Student: How does a binder grip a site where acidic and basic side chains crowd together beside a glycine-rich loop that offers mostly backbone? The target is a PPC domain-containing protein, and the binder is a nanobody, each numbered sequentially along the chain shown.

Target: MRYFCAKIRYEMPDKWEMDASHPAEYHAVEAQRGRGFIIRMTTGADVFLALQEFAKDHDIRFAKIHAAFMGGLQPARFLVWAPDTRNRDNWHNEEPMTVHNLSMVLSMSGIIHPRPVKGGGEEPFPAIHFVTGGAWNVPTIGGHLLDGSIVKGVVEVFVTEILGIDVLYPEGAVIDPHAEEFPENWYKTIK

Starting nanobody: EVQLVESGGGLVQPGRSLTLSCAASGFTFEYNAMGWYRQAPGKQRELVAAIGSKVTNYADSVKGRFTISRDNAKNSIYLQMNSLRPEDTALYYCAKSNRWTISALIEEENLYWGQGTQVTVSS

Backbone model:
Amino acid sequence: MRYFCAKIRYEMPDKWEMDASHPAEYHAVEAQRGRGFIIRMTTGADVFLALQEFAKDHDIRFAKIHAAFMGGLQPARFLVWAPDTRNRDNWHNEEPMTVHNLSMVLSMSGIIHPRPVKGGGEEPFPAIHFVTGGAWNVPTIGGHLLDGSIVKGVVEVFVTEILGIDVLYPEGAVIDPHAEEFPENWYKTIK
Amino acid sequence: EVQLVESGGGLVQPGRSLTLSCAASGFTFEYNAMGWYRQAPGKQRELVAAIGSKVTNYADSVKGRFTISRDNAKNSIYLQMNSLRPEDTALYYCAKSNRWTISALIEEENLYWGQGTQVTVSS
């Protein structure tokens, strides 16, 4: 097993290190806060599906999600980045993982945003990154939360509705961290 | 291609009831907020009723008399119009949003429209 000797990162990417430039550039979009909610999920609830239903039931299109009360998941299902086995230089390849044993939610943050639906229209999409662990037989691990992450005990989240914005990116846009260019914003202010 | 086909309009006496239907195709129906608008001669088009997944909204002039509903299995919305009045006379349009929230109907943003069905309330 190789661990991080003197180099935590590979020293020879051919794109981003060539200029050694780190601009302090940013782009911002103003938004407004709407309603606030505390959402309680108990044993058997699917975190992803419950938040999706909540957004439909309350006519919410954009929201910020924070975990408020820690609880357990059994199982926890999520995506991680993994190298492509055919191209070792392609280090981002989303792979599903499952923690089958009961684990504690240590951190959760995300948003609810619209996602295009095949055949037209849109649906609410809870986009959540989380960390789980805190159990003697479970490592601390996490990623992009998937449906099939089932509450054991209680999980509560705070939700803040976000108003006055919409999306700019076209349907099917793919975020590639190796891309040379990214749009200035994925959102725009609306009235 | 999005298509919205209204039906059920006609001539009715005041105090009677009428049910409008809108059959939809060309999109994933259950994810879209839908609504009914109407336009009387010489007046601006107005939102009559909107429906999302569970949330509904009604114009004040029709609250308690009209009921919007949807049937996702039939890709249809309905407008049950009770206690009809002469001022309900208008061309009634089915409208589709690209959002699941009814705000797009209230704001009239990027809606798709049917051809309309005429409702005439007269003695």
């Amino acid at each position: 097993m190789r661990y991080f000797c003197a180099k935590i990162r590979y020293e020879m990417p051919d794109k981003w290190e060539m200029d050694a430039s780190h601009p302090a550039e940013y782009h911002a979009v103003e938004a407004q806060r709407g309603r606030g909610f505390i959402i309680r999920m108990t044993t058997g609830a699917d975190v992803f599906l419950a938040l999706q239903e909540f957004a439909k039931d309350h006519d919410i299109r954009f929201a910020k999600i924070h975990a408020a009360f820690m609880g357990g998941l059994q199982p926890a299902r999520f995506l991680v980045w993994a190298p492509d086995t055919r191209n070792r230089d392609n280090w981002h390849n989303e792979e599903p993982m499952t923690v089958h044993n009961l684990s504690m939610v240590l951190s959760m943050s995300g948003i609810i945003h619209p996602r295009p639906v095949k055949g037209g229209g849109e649906e609410p999409f809870p986009a959540i990154h989380f960390v789980t662990g805190g159990a003697w037989n479970v490592p601390t691990i996490g990623g992009h939360l998937l449906d099939g992450s089932i509450v054991k005990g209680v999980v509560e989240v705070f939700v803040t509705e976000i108003l006055g914005i919409d999306v700019l990116y076209p349907e099917g846009a793919v975020i590639d961290p190796h891309a040379e260019e990214f749009p200035e914003n994925w959102y725009k202010t609306i009235k | 291609e999005v298509q919205l086909v209204e039906s059920g309009g006609g001539l009715v006496q005041p105090g009677r009831s009428l049910t409008l239907s809108c059959a939809a195709s060309g999109f994933t129906f259950e994810y879209n907020a839908m609504g009914w608008y109407r336009q009387a001669p010489g007046k601006q088009r107005e939102l009559v009723a909107a429906i999302g997944s569970k949330v509904t909204n009604y114009a004040d002039s029709v609250k308690g008399r009209f009921t919007i509903s949807r049937d996702n299995a039939k890709n249809s919305i309905y407008l049950q119009m009770n206690s009809l009045r002469p001022e309900d006379t208008a061309l009634y349009y089915c409208a589709k949003s690209n959002r699941w929230t009814i705000s797009a109907l209230i704001e009239e943003e990027n809606l798709y429209w049917g051809q309309g069905t005429q409702v005439t309330v007269s003695s």

Tutor: Every structure and outcome here is predicted, and none rests on measurement. In the starting model, CDR1 lies along the target's V117 to E123 stretch, CDR2 meets the helix around target K56 and D57, and CDR3 reaches target D59, R61, E122 and D166. Each mutant is built on, and compared with, the best design so far, the reference.

Student: Say what I102T does to the interaction with the target.

Tutor: It tightens the predicted interaction. In CDR3, I102 hydrogen-bonds to target D59 only through its backbone. Threonine keeps that bond, adds one from its side chain and packs against D59, so a small hydroxyl seems to suit this carboxylate better than a hydrocarbon does. This mutant becomes the reference.

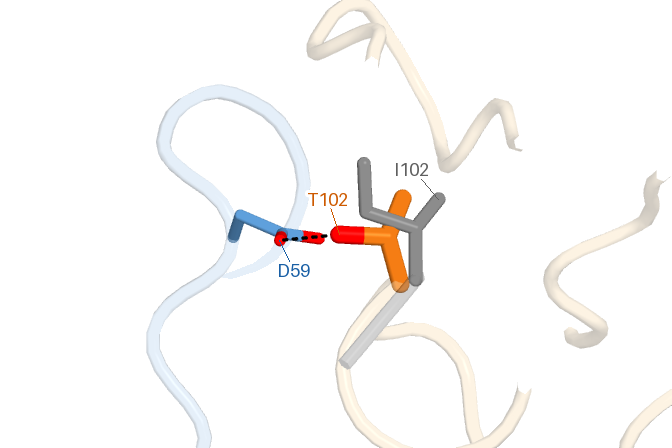
I102T beside target D59, with the old side chain gray, the new one orange and the target blue. Only one of the repeated predictions is pictured each time, with dashes for its possible hydrogen bonds; the text goes by what most predictions agree on, which may be fewer bonds.

Student: Does S53F leave the target bound more firmly than the reference does?

Tutor: Yes, more firmly, by prediction. In CDR2, serine touches target K56, while phenylalanine also reaches P124, whose ring is a plausible nonpolar partner. CDR1 gains backbone bonds to target G119 and E122, although binder N98 loses its bond to E122, and W100 loses its K56 contact and its bond to target I60. S53F is carried forward.

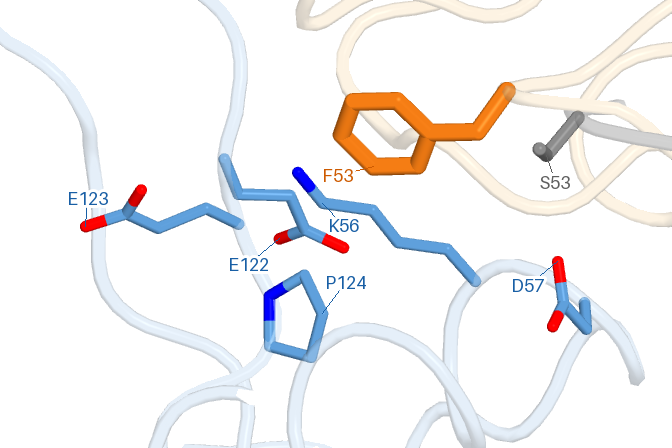
S53F with target K56, E123 and P124.

Student: Is V55T/R99G something I'd regret ordering, binding-wise?

Tutor: Probably; predicted binding gets far worse. In CDR2, V55 rests against target H58 and D59, while R99 in CDR3 lies along target R61 and E122 and forms a salt bridge with D166. The mutant cannot be placed reliably. Glycine could supply none of arginine's side-chain contacts, but the two substitutions are not separated here.

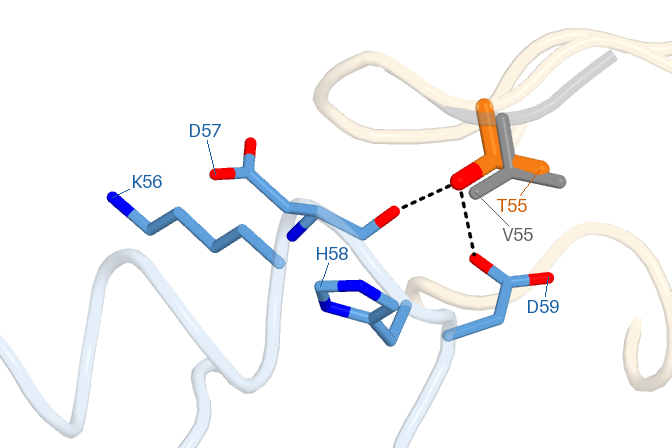
V55T near target H58 and D59.

Student: What does T28E/Y31G do to the interaction?

Tutor: It loosens it greatly in the model. Both CDR1 positions keep their backbone bonds, but glutamate loses threonine's hydrogen bond to the backbone of target K118, and glycine gives up tyrosine's packing against target V117 and G121 through E123. Backbone pairing alone appears insufficient, though either loss could dominate.

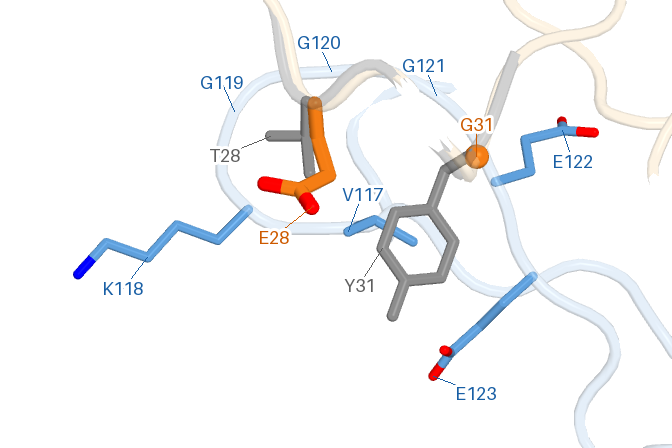
T28E/Y31G along target V117 through E123.

Student: I'm curious whether Y31V/T101R holds the target more firmly than the reference.

Tutor: No, far less firmly, as computed, and no dependable pose emerges. Valine may be too short to replace the Y31 ring. In CDR3, T101 sits against target D59 and R61, where arginine would meet a like charge as well as an opposite one. Both explanations are inferences.

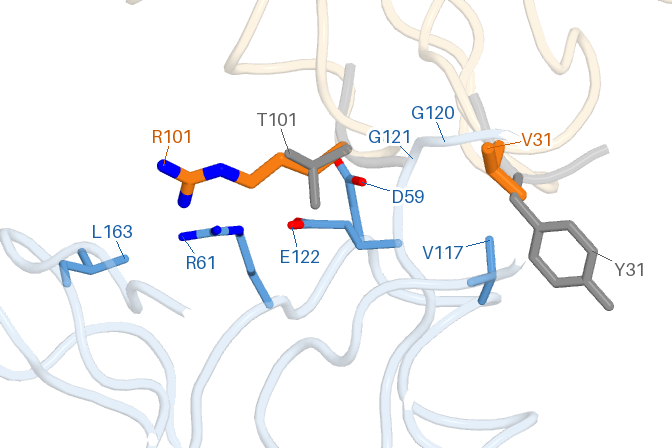
Y31V/T101R with target D59, R61, V117 and E122.

Student: Would I regret ordering K54R?

Tutor: Not really; predicted binding is about unchanged. Either side chain at this CDR2 position forms salt bridges with target E53 and D57. Arginine shifts its packing from D57 to target K56, close to that positive charge. The preserved bridges may explain the tie, and the reference keeps lysine.

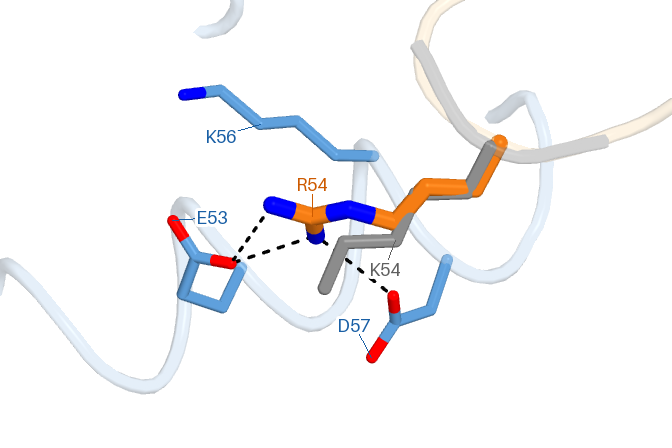
K54R among target E53, K56 and D57.

Student: Tell me what R99D/W100I does to the interaction.

Tutor: It sharply loosens the predicted interaction, leaving no trustworthy pose. In the reference, W100 in CDR3 spreads across target I60, R61, P114 and E122 through P124. Isoleucine offers less surface, and aspartate reverses the charge facing target D166. This pair alone cannot apportion the damage.

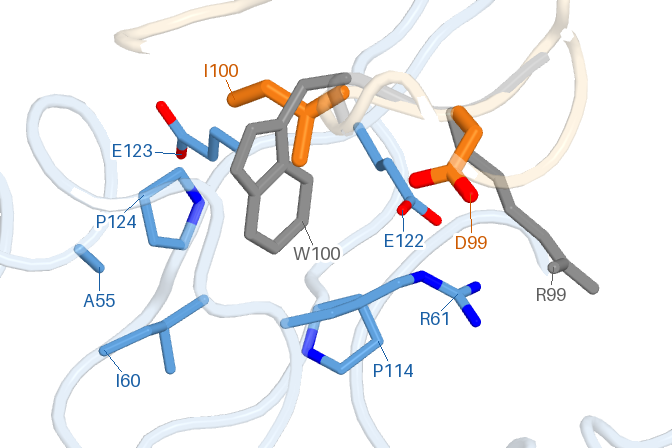
R99D/W100I laid onto the earlier design's pose, with target I60, R61, E122 and P124.

Student: And does R99D alone bind more firmly than the reference?

Tutor: No, it is expected to bind far less firmly, again without a settled pose. This substitution therefore suffices for a large loss. Arginine's bridge to target D166 probably outweighs its closeness to target R61, whereas aspartate would bring a short acid toward both D166 and E122.

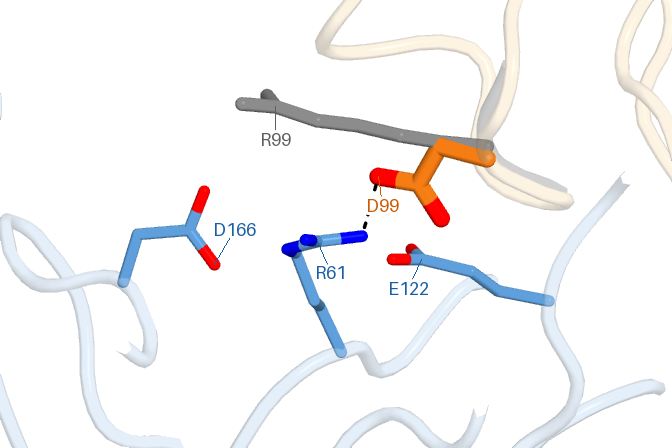
R99D with target R61, E122 and D166.

Student: Is F27L an order I'd regret?

Tutor: Probably; computed binding gets far worse, and the nanobody's placement becomes uncertain. F27 in CDR1 only grazes target G119, so the contacts don't explain this. The ring might support the shape of its own loop.

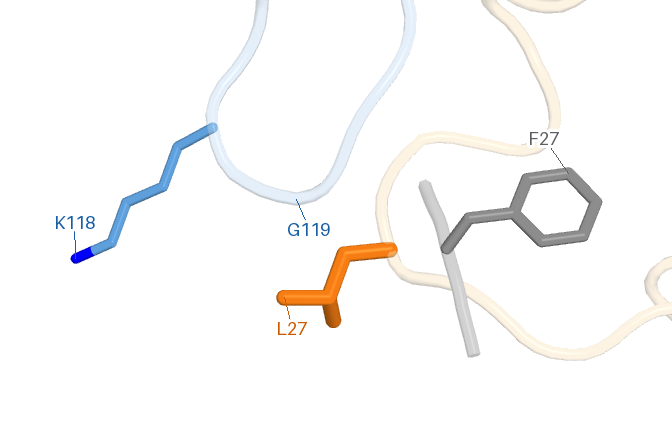
F27L laid onto the earlier design's pose, near target K118 and G119.

Student: How does K54Y/W100V affect the interaction?

Tutor: The prediction is a much looser interaction, with no reliable arrangement to inspect. Tyrosine lacks the charge for lysine's bridges to target E53 and D57, and valine is much smaller than tryptophan. Neither can be blamed individually.

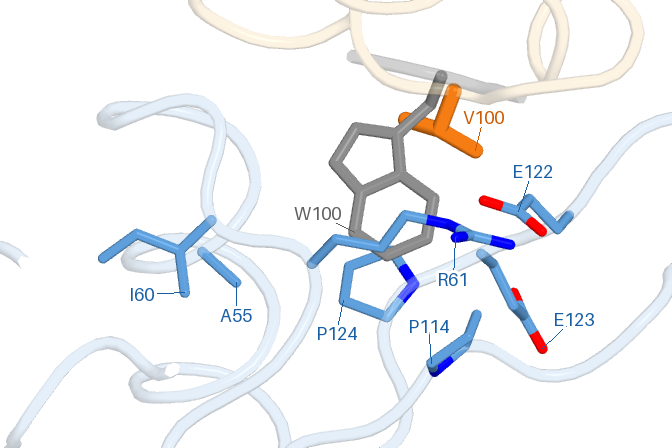
W100V laid onto the earlier design's pose, with target I60, R61, P114 and P124.

Student: I'd appreciate your insight on whether F53S/K54R gives a firmer hold than the reference.

Tutor: Yes, a firmer one in the model. Serine gives up target P124 but still touches K56, and R54 bridges to target E53 and D57 while packing against K56 and D57. Binder W100 regains K56 and adds a backbone bond to target E122. Since phenylalanine helps earlier and K54R alone is neutral, these positions seem to depend on each other, in a way the contacts don't fully explain. This is the new reference.

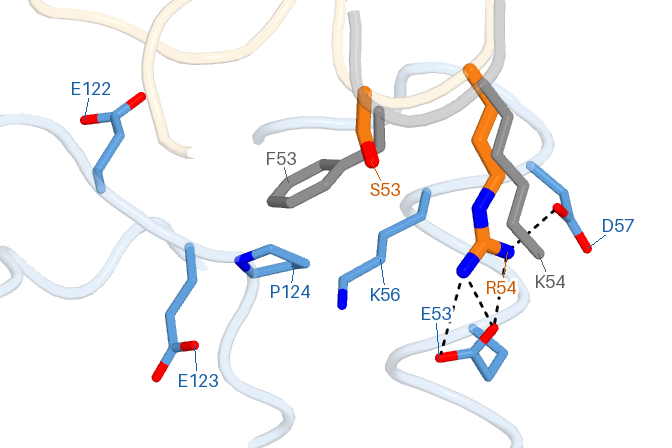
F53S/K54R with target E53, K56, D57 and P124.

Student: Would I regret S53F/W100S, binding-wise?

Tutor: No, it improves predicted binding, and both substitutions are kept. Of tryptophan's broad contacts, S100 retains only packing against target E122, while F53 covers target K56, E123 and P124, all previously touched by W100. The two rings may compete for that patch. Consistent with this, the earlier K54R mutant differs from this one only in having W100, and it ranks lower.

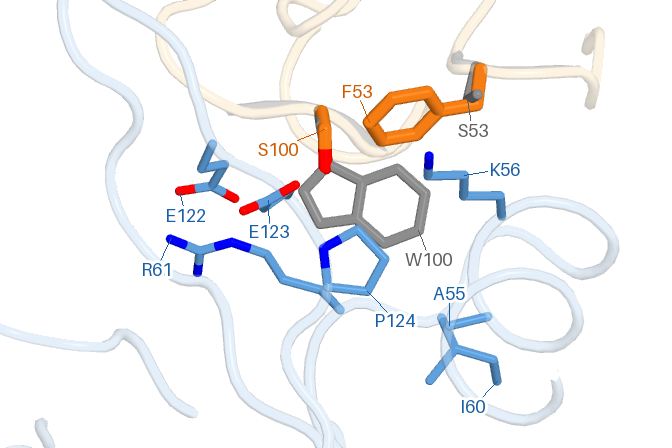
S53F/W100S with target K56, E122, E123 and P124.

Student: Say what N32Y/N98Y does to the interaction.

Tutor: It loosens the modelled interaction. In CDR1, Y32 keeps asparagine's bond to the backbone of target G121 and adds packing, while Y98 in CDR3 loses a light touch on target G121 and E122. Binder S100 gains bonds to E122, but T28 and Y31 lose their backbone pairing with the target, and R99 slips off E122. The added bulk may displace CDR1, though neither tyrosine is isolated.

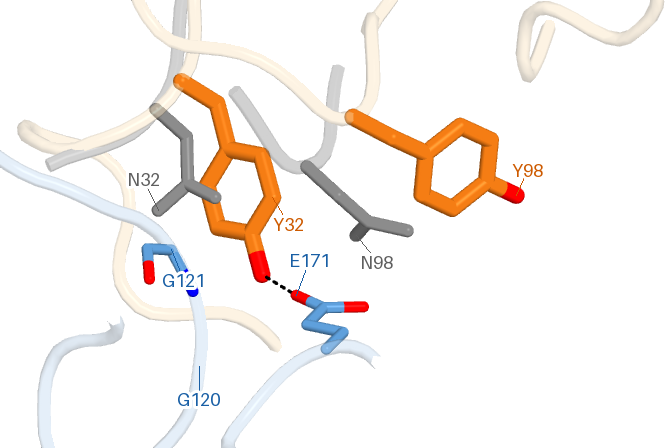
N32Y/N98Y near target G120 and G121.

Student: Does T101Y leave the target more firmly bound than the reference does?

Tutor: No, less firmly, according to the prediction. Tyrosine packs against target R61 and hydrogen-bonds to it, but abandons threonine's contact with target D59. New interactions from binder R99 and S100 to target E122 apparently don't compensate. A compact residue may fit better here, although the contacts alone leave the reason open.

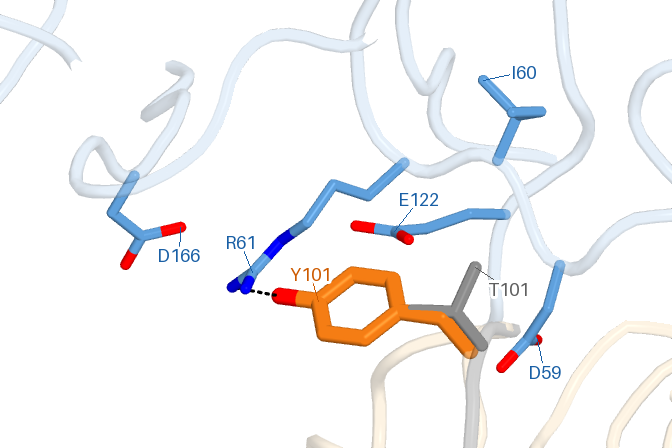
T101Y with target D59, R61 and E122.

Student: Is T28H/N32I something I'd regret ordering?

Tutor: Probably; expected binding gets far worse. Histidine still bonds to the target loop, at K118 and G120, but threonine's bonds to G119 disappear. Isoleucine cannot make asparagine's side-chain bond to target G121. Binder Y31 also loses its backbone bond to target E122, and R99 its packing there. Together the substitutions seem to disturb CDR1's alignment, and the reference stands.

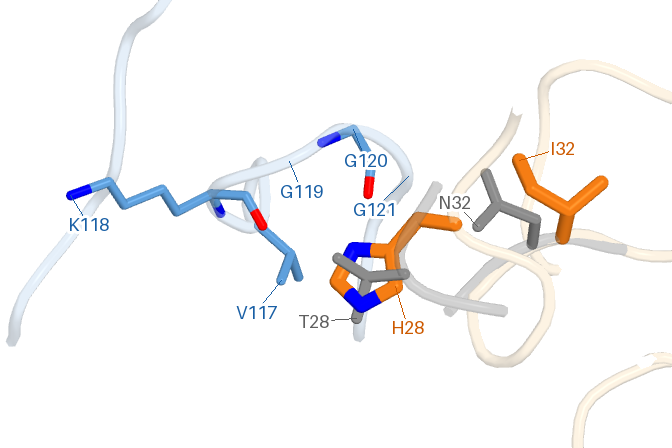
T28H/N32I along target V117 through G121.

Student: Which design is best overall, and what does this target want?

Tutor: The best carries S53F/K54R/W100S/I102T. Its predicted binding is far better than the start's, and its interface is modelled with confidence.

Final nanobody: EVQLVESGGGLVQPGRSLTLSCAASGFTFEYNAMGWYRQAPGKQRELVAAIGFRVTNYADSVKGRFTISRDNAKNSIYLQMNSLRPEDTALYYCAKSNRSTTSALIEEENLYWGQGTQVTVSS

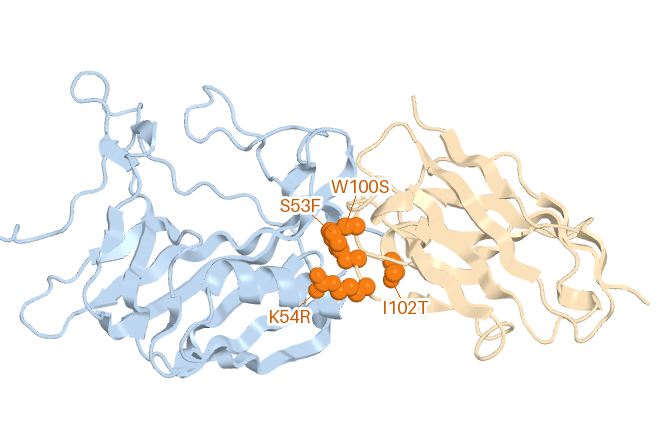
The final complex, with the target pale blue, the binder pale orange and the side chains that differ from the start as orange spheres.

Tutor: The predictions favor a CDR1 that pairs with the backbone of the target's glycine-rich stretch, with small hydrogen-bonding side chains at binder positions 28 and 32 and an aromatic ring at 31, though that evidence comes from paired substitutions. They also favor keeping F27, despite its slight contact.

In CDR2 and CDR3, they favor positive charge at 54 for target E53 and D57, and arginine at 99 for target D166. Around target D59, the preferred binder residues are compact: V55, T101 and a hydroxyl at 102. The patch at target K56 and P124 seems best served by F53 together with a small serine at 100.

The predictions argue against an acid at 99, leucine at 27 and tyrosine at 101, and, less certainly, against shrinking Y31 or adding bulk that disrupts CDR1's backbone bonds.